A histidine sits on a helix of our target, with an isoleucine one turn before it and an aspartate one turn after. Around that mix of greasy and polar side chains lies the site for our binder. The target is an integrase DNA-binding domain-containing protein from Campylobacterales, or possibly one domain of it.

The target sequence: MYIHTTQSLTDSDIEKAQPSHSNRKLYDENGLYLLIKTTGGKLWRLKYTYAGVEQSVTFGTYPTLSLSDARAICAQHHADIAQGVDPSHKRKALKQRAISDSL

Our starting design, a three-helix minibinder of 81 residues: SKKEEAKRGKALRDVLNDLIAQYSPKAAMRVIYKMLKEAEKAGDKVRLKAIDEVVKNNPEFGKEFEKYRKKMEAKEAAAAQ

In silico complex, binder last:
Amino acid sequence: MYIHTTQSLTDSDIEKAQPSHSNRKLYDENGLYLLIKTTGGKLWRLKYTYAGVEQSVTFGTYPTLSLSDARAICAQHHADIAQGVDPSHKRKALKQRAISDSL
Amino acid sequence: SKKEEAKRGKALRDVLNDLIAQYSPKAAMRVIYKMLKEAEKAGDKVRLKAIDEVVKNNPEFGKEFEKYRKKMEAKEAAAAQ
Repeated sequence: MYIHTTQSLTDSDIEKAQPSHSNRKLYDENGLYLLIKTTGGKLWRLKYTYAGVEQSVTFGTYPTLSLSDARAICAQHHADIAQGVDPSHKRKALKQRAISDSL
Repeated sequence: SKKEEAKRGKALRDVLNDLIAQYSPKAAMRVIYKMLKEAEKAGDKVRLKAIDEVVKNNPEFGKEFEKYRKKMEAKEAAAAQ
């Protein structure tokens, strides 16, 4: 469980954020965060726990995907996790399905 | 600019294709429908084009998506009355 007691991101927060000499993370809710690289790139990432292992997945860039888009995709990832599907795409999802079929 | 629009369009298509390829059709349709409606409200032609291209390039998904879209638009129109 992540709990920052912080408020959700706004578009203003994202627009104001500047790159630094190290990568920065701007957290939203439910494990969603924006990674601001030292080079200025802004990547949407989801931090989640799956099979007892904490992981992160990149699924797009800002502003190509808006904050609203990122939240919708994040919600879908959480729905998939609830059904036993790992958001880290093809290889892990296929492996989980194969294991399930063998039971 | 044209370069920025092309880059954004490609990035959008990559995300949309990932949604269709990795997740259930029903889940992908829900997310893509929400993205479509927001793009229509905002007049976001780059996103509208990206969605249209991906739907056309995935004919099985596209058929189901158009049925889903039609159903949801009718439901929303009725609720707005």

Every structure and every effect on binding here comes from computer prediction, with nothing measured. We compare each variant with the working design, the best so far. To keep the chains apart, note that every binder residue named is numbered below 50, and every target residue above 50.

## Variant 1

We begin with Arg47Leu, on the binder's third helix, where the arginine forms a salt bridge with the target's Asp69. The variant is predicted to bind worse, and no reliable placement on the target emerges. Leucine cannot pair with a carboxylate, which probably explains the loss.

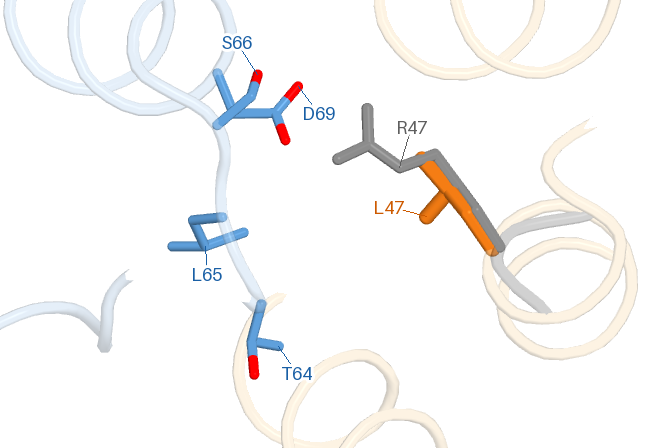
Arg47Leu laid onto the earlier design's pose near the target's Asp69, with the old side chain gray, the new one orange and target residues blue. Only one of the repeated predictions is pictured each time, with dashes for its possible hydrogen bonds; the text goes by what most predictions agree on, which may be fewer bonds.

## Variant 2

Arg47Ile replaces the same partner of Asp69 with a beta-branched side chain. The modelled interface deteriorates, again without a trustworthy pose. Two hydrophobic shapes give the same result, suggesting that arginine's charge and reach matter. Arg47 stays.

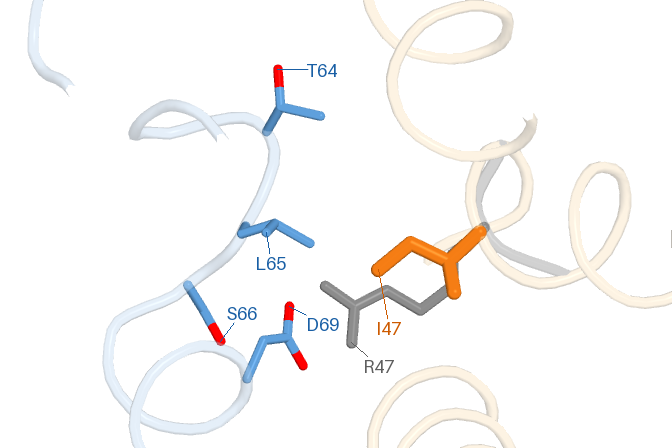
Arg47Ile laid onto the earlier design's pose, beside the target's Leu65 and Asp69.

## Variant 3

Next comes Gln22Met/Ser24Glu/Ala27Ser/Lys34Phe, spanning the first two helices and the loop between them. Gln22 rests on the target's His89, Ala27 on Gln76 and Lys34 on Ala72, while Ser24 has no lasting partner.

This variant is predicted to bind far better and becomes the working design. Met22 lies against Arg91. Glu24 touches Asp80 and Val85, hydrogen-bonds to Asp80 through its backbone and forms a salt bridge with Lys90. Ser27 hydrogen-bonds to Gln76 and Asp80, and Phe34 covers Ser68 and Ala72. The binder's Glu38 also loses its hydrogen bond to Ser68 and its closeness to the like-charged Asp69. Both polar pairing and packing may help, but we cannot credit any one swap.

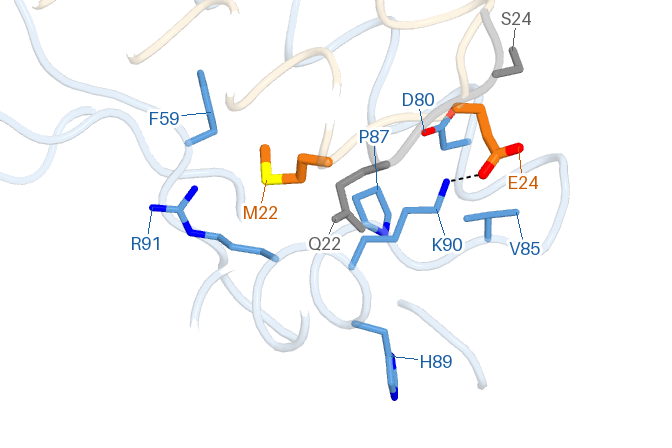
Gln22Met and Ser24Glu, with the target's Asp80, Val85, His89, Lys90 and Arg91.

## Variant 4

Glu38Asp shortens an acid on the second helix that now only grazes the target's Ser68. The swap is predicted to weaken binding sharply. Asp38 hydrogen-bonds to Ser68 but sits close to Asp69, and the binder's Glu24 loses its hold on Asp80. Repulsion between the neighbouring acids plausibly outweighs the new bond. We keep Glu38.

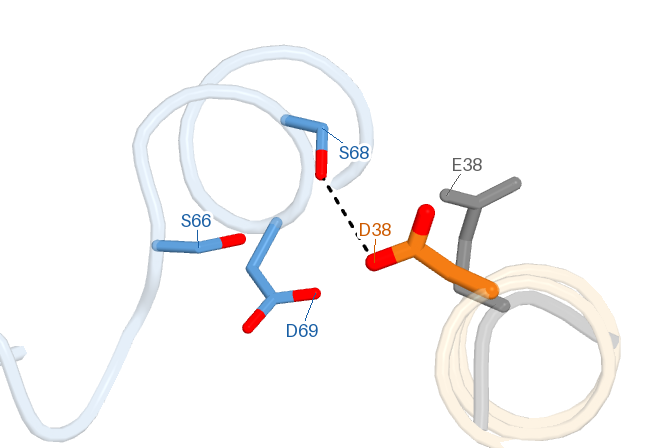
Glu38Asp, with the target's Ser66, Ser68 and Asp69.

## Variant 5

Val15Thr/Glu24Ser/Phe34Lys/Arg47Pro touches all three helices. Val15 leans on the target's Leu65, Glu24 meets Asp80, Val85 and Lys90, Phe34 covers Ser68 and Ala72, and Arg47 pairs with Asp69.

The modelled interface deteriorates badly, leaving no dependable pose, and we drop the set. It removes two salt-bridging residues, reduces hydrophobic surface and puts proline into a helix. Any of these could contribute.

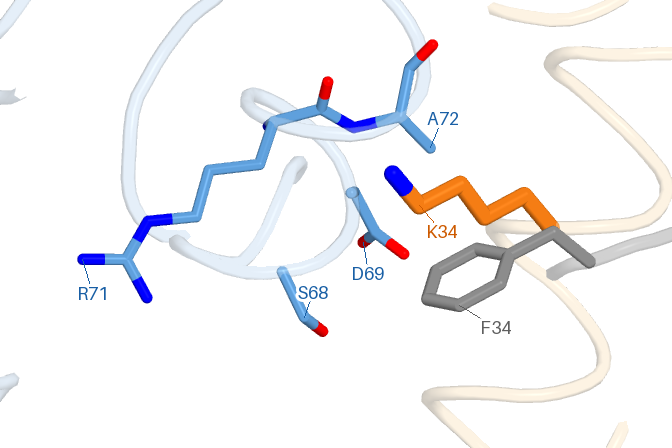
Phe34Lys laid onto the earlier design's pose, near the target's Ser68, Asp69, Arg71 and Ala72.

## Variant 6

Tyr23Phe removes a hydroxyl in the binder's loop. The tyrosine hydrogen-bonds to the target's His77 and lies against both His77 and Pro87.

The variant is predicted to bind better, so we carry it forward. Phe23 settles against Ile73, Gln76, His77 and Asp80. The binder's Met22 gains His77 and Val15 gains Thr64, although Glu24 lets go of Asp80. Without a hydroxyl to satisfy, the ring can apparently sit more snugly along the target helix.

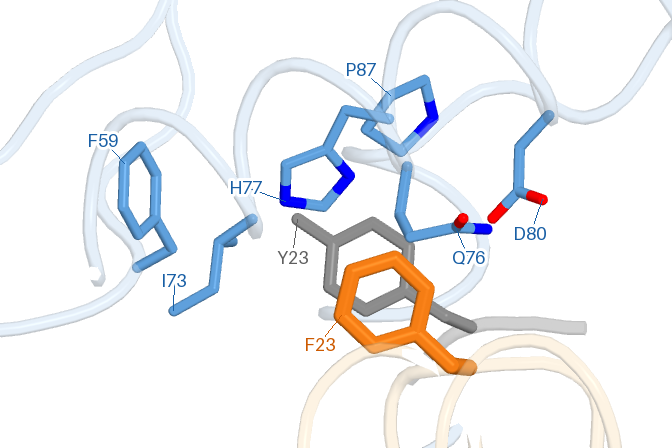
Tyr23Phe, with the target's Ile73, Gln76, His77, Asp80 and Pro87.

## Variant 7

Now consider Leu12Val/Leu19Lys/Met22Phe/Phe23His. On the first helix, Leu12 touches the target's Thr64, Leu19 touches Ile73, and Met22 lies on Phe59 and His77. Phe23 sits along the helix from Ile73 to Asp80.

Together the swaps are predicted to weaken binding, and none is kept. Val12 hardly reaches Thr64, while Lys19 retains Ile73 and hydrogen-bonds to the Phe59 backbone. Phe22 turns to Arg91 and Leu94, and His23 trades the helix for a backbone hydrogen bond with Lys90. Lost packing around His77 is a likely cause, though the swaps are confounded.

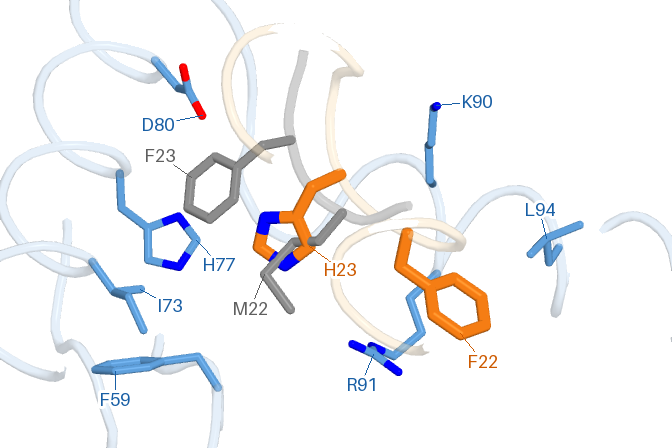
Phe23His and Met22Phe, with the target's Phe59, Ile73, His77, Lys90, Arg91 and Leu94.

## Variant 8

Met22Asp puts an acid in place of the methionine lying on the target's Phe59 and His77. Predicted binding is about the same, and Met22 stays. Asp22 merely brushes Lys90, Arg91 and Lys92. Perhaps their positive charge offsets the lost packing, or that packing contributes little.

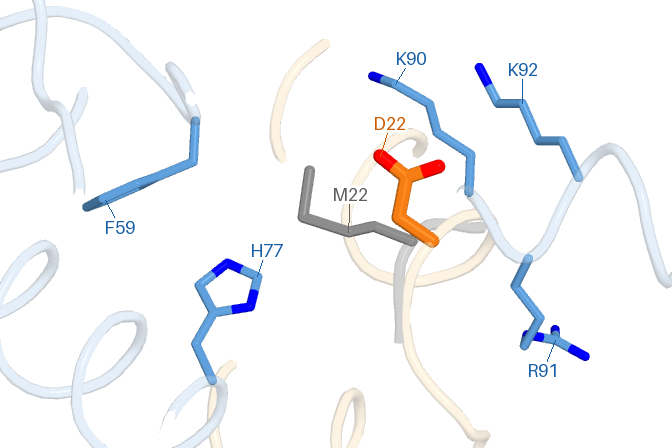
Met22Asp, with the target's Phe59, His77, Lys90, Arg91 and Lys92.

## Variant 9

Met35Tyr brings a ring to the second helix, where methionine rests on the target's Leu65. This one is predicted to bind much worse, and we set it aside. Tyr35 touches Leu65, Asp69 and Ile73 and hydrogen-bonds to the Asp69 backbone. Those added contacts do not explain the drop, but a rigid ring may crowd a space that flexible methionine fits.

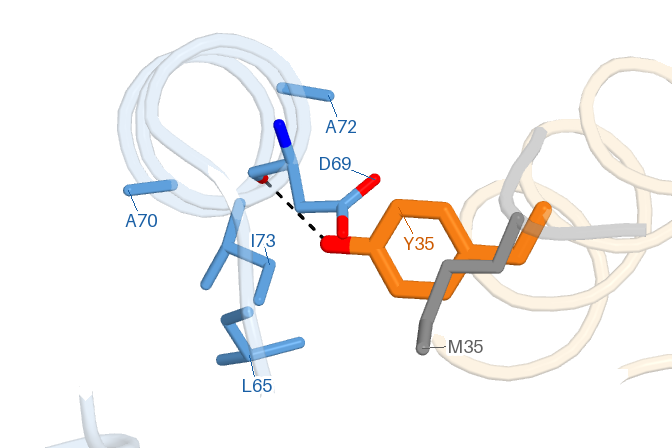
Met35Tyr, with the target's Leu65, Asp69, Ala72 and Ile73.

## Variant 10

In Ala11Leu/Leu12Met/Phe34Leu/Glu38Gln, the first two positions face the target's Thr64, Ala11 only faintly. Phe34 covers Ser68 and Ala72, and Glu38 skims Ser68.

The modelled interface deteriorates, so the working design stands. Leu11 and Met12 meet Thr64 much as their predecessors do, and Gln38 hydrogen-bonds to Ser68. Leu34, however, scarcely reaches Ala72. Losing the broad ring is a reasonable suspect, though it is not tested alone.

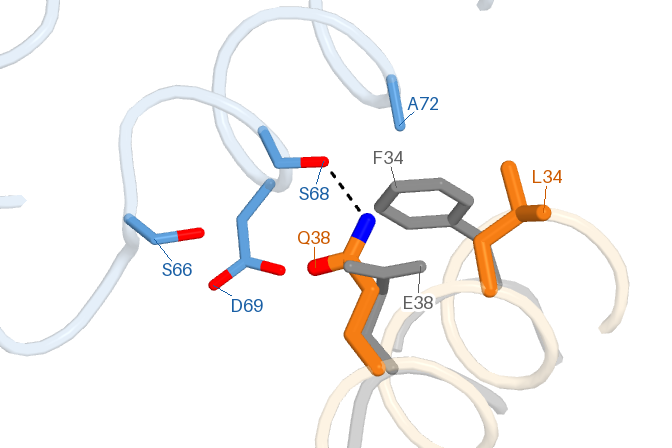
Phe34Leu and Glu38Gln, with the target's Ser68, Asp69 and Ala72.

## Variant 11

Met22Tyr returns to the methionine on the target's Phe59 and His77. The swap is predicted to weaken binding, and we retain methionine. Tyr22 moves to Arg91 and Leu94, just as Phe22 does in variant 7. Since aspartate also leaves Phe59 and His77 without a clear penalty, the trouble may be the bulk of the ring.

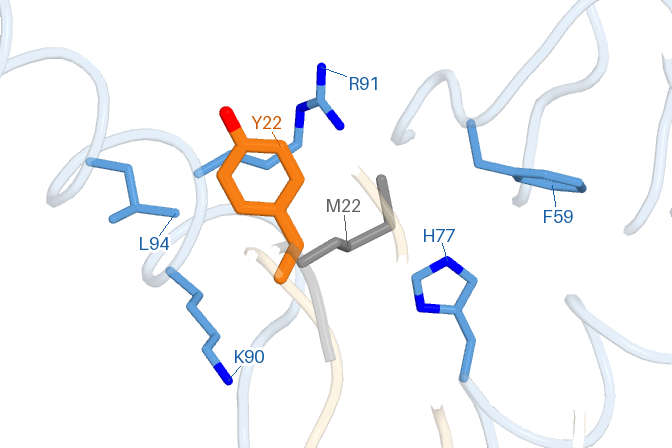
Met22Tyr, with the target's Phe59, His77, Arg91 and Leu94.

## Variant 12

Leu12Met, now alone, changes a side chain that rests on the target's Thr64. The modelled interface is essentially unchanged, and Leu12 remains. Methionine makes the same contact, so either hydrophobic residue seems adequate. The loss in variant 10 therefore probably involves the other swaps.

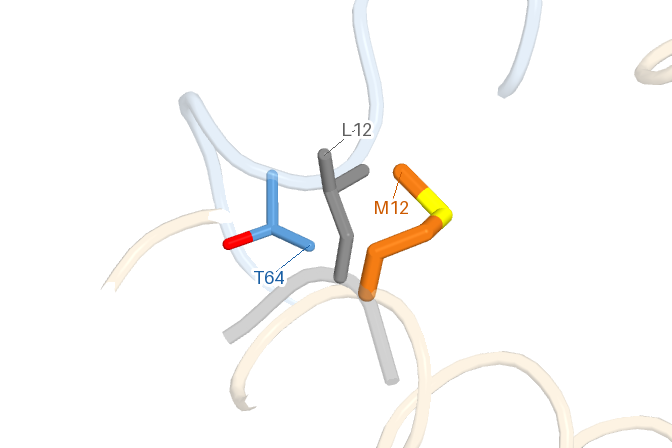
Leu12Met beside the target's Thr64.

## Variant 13

Ala21Leu enlarges a first-helix residue that touches the target's Leu94. We see no real change in predicted binding and keep the alanine. Leu21 finds no consistent partner, which suggests this position lies at the margin of the interface.

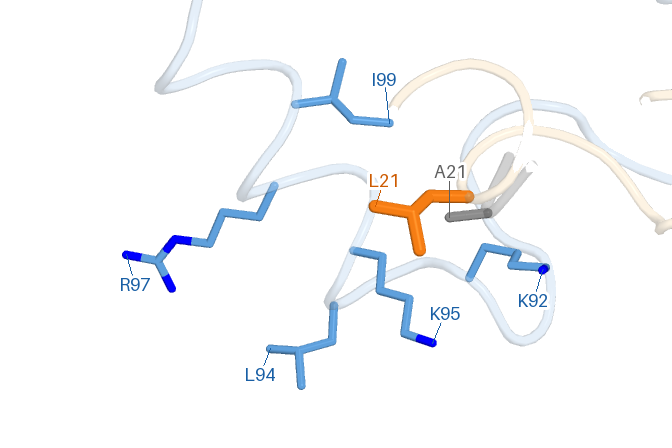
Ala21Leu, with the target's Lys92, Leu94, Lys95, Arg97 and Ile99.

## Variant 14

Arg30Thr removes a charge from the second helix, where the arginine now makes only glancing contact with the target's Gln76. The variant is predicted to bind about as well, and Arg30 stays. Threonine touches Gln76 just as lightly, so there is probably little here to lose.

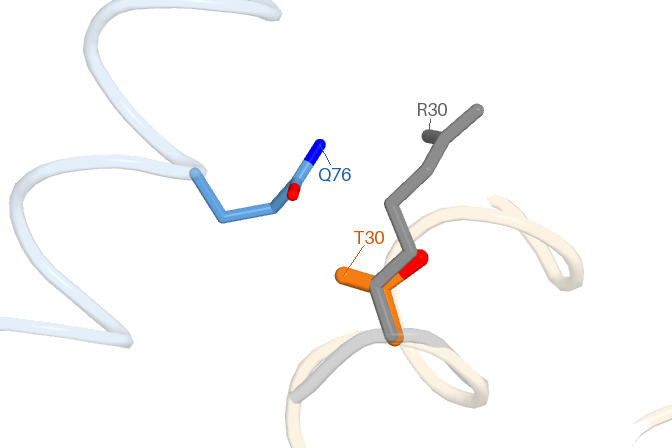
Arg30Thr beside the target's Gln76.

## Variant 15

Phe23Ser puts a small polar residue in place of the loop ring that contacts the target's Ile73, Gln76, His77 and Asp80.

The swap is predicted to weaken binding greatly, so phenylalanine stays. Ser23 still touches Gln76 and hydrogen-bonds to Asp80, but Ile73 and His77 are out of reach. The binder's Met22 also loses His77, and Val15 loses Thr64. As the tyrosine and histidine results also suggest, this spot seems to reward nonpolar packing over hydrogen bonds.

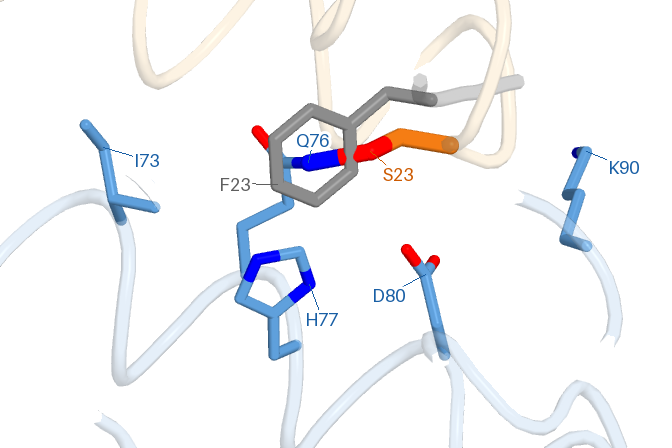
Phe23Ser, with the target's Ile73, Gln76, His77 and Asp80.

## Variant 16

Asp18Lys reverses a charge on the first helix, where the aspartate just brushes the target's Leu94.

The modelled interface improves, and this becomes the working design. Lys18 hydrogen-bonds to the backbone of Thr58 and lies along Phe59, both on a target strand. The gain comes even though the binder's Glu24 loses its salt bridge to Lys90. Length probably matters, since lysine offers a hydrocarbon stem for packing and an amine that can reach the backbone.

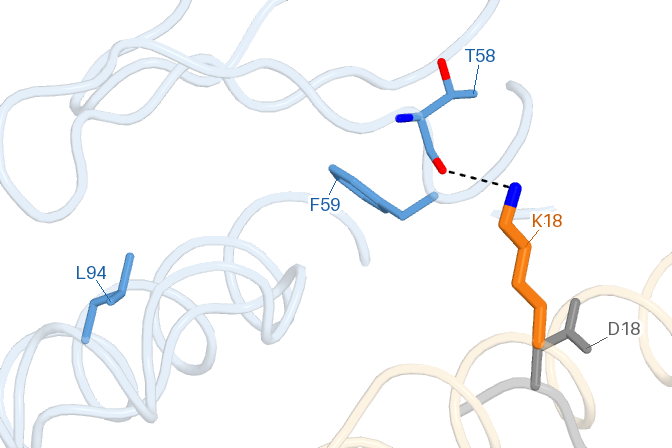
Asp18Lys, with the target's Thr58, Phe59 and Leu94.

## Variant 17

We try Met35Tyr again, now with Lys18 in place and the methionine still on the target's Leu65. The variant is predicted to bind far worse, this time with no credible pose. Seeing a large loss in both backgrounds supports the idea that the ring fits poorly here. Met35 stays.

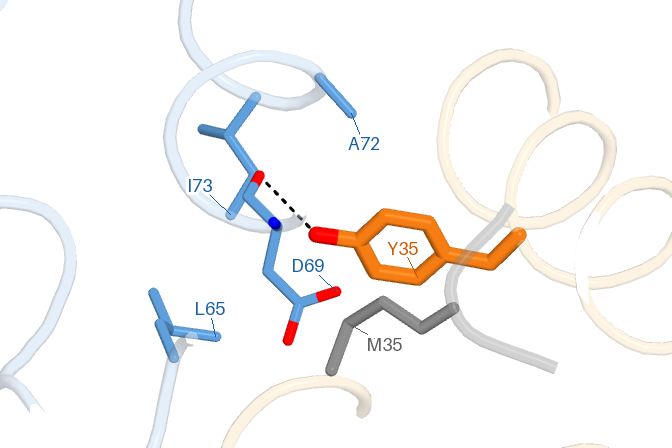
Met35Tyr laid onto the earlier design's pose, with the target's Leu65, Asp69, Ala72 and Ile73.

## The design and its target

The best design is variant 16, carrying Asp18Lys/Gln22Met/Tyr23Phe/Ser24Glu/Ala27Ser/Lys34Phe. It is predicted to bind far better than the start, with a confidently modelled interface.

Its sequence: SKKEEAKRGKALRDVLNKLIAMFEPKSAMRVIYFMLKEAEKAGDKVRLKAIDEVVKNNPEFGKEFEKYRKKMEAKEAAAAQ

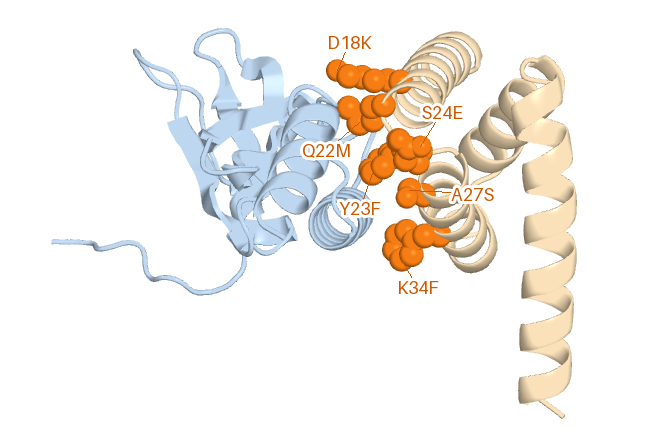
The whole final complex, with the target pale blue, the binder pale orange and side chains that differ from the start as orange spheres.

So what does this target want? The predictions favor nonpolar packing along its helix, led by phenylalanine at binder position 23 against Ile73, Gln76 and His77. Leu19 and Val31 also meet Ile73, while Val15, Met35 and a leucine or methionine at 12 cover the target's Thr64 and Leu65.

Around that packing, they favor arginine at 47 to pair with Asp69 and lysine at 18 to reach Thr58 and Phe59. The binder's Ser27, bonded to Gln76 and Asp80, and Phe34, over Ser68 and Ala72, suit their surroundings, though neither is tested alone. Positions 21 and 30 tolerate the swaps tried, and 22 accepts methionine or aspartate.

The predictions argue against leucine or isoleucine at 47, tyrosine at 22 or 35, a small polar residue at 23, and aspartate at 38 beside the target's Asp69. Several of those swaps add a hydrogen bond, which here does not appear to make up for lost packing, crowding or neighbouring like charges.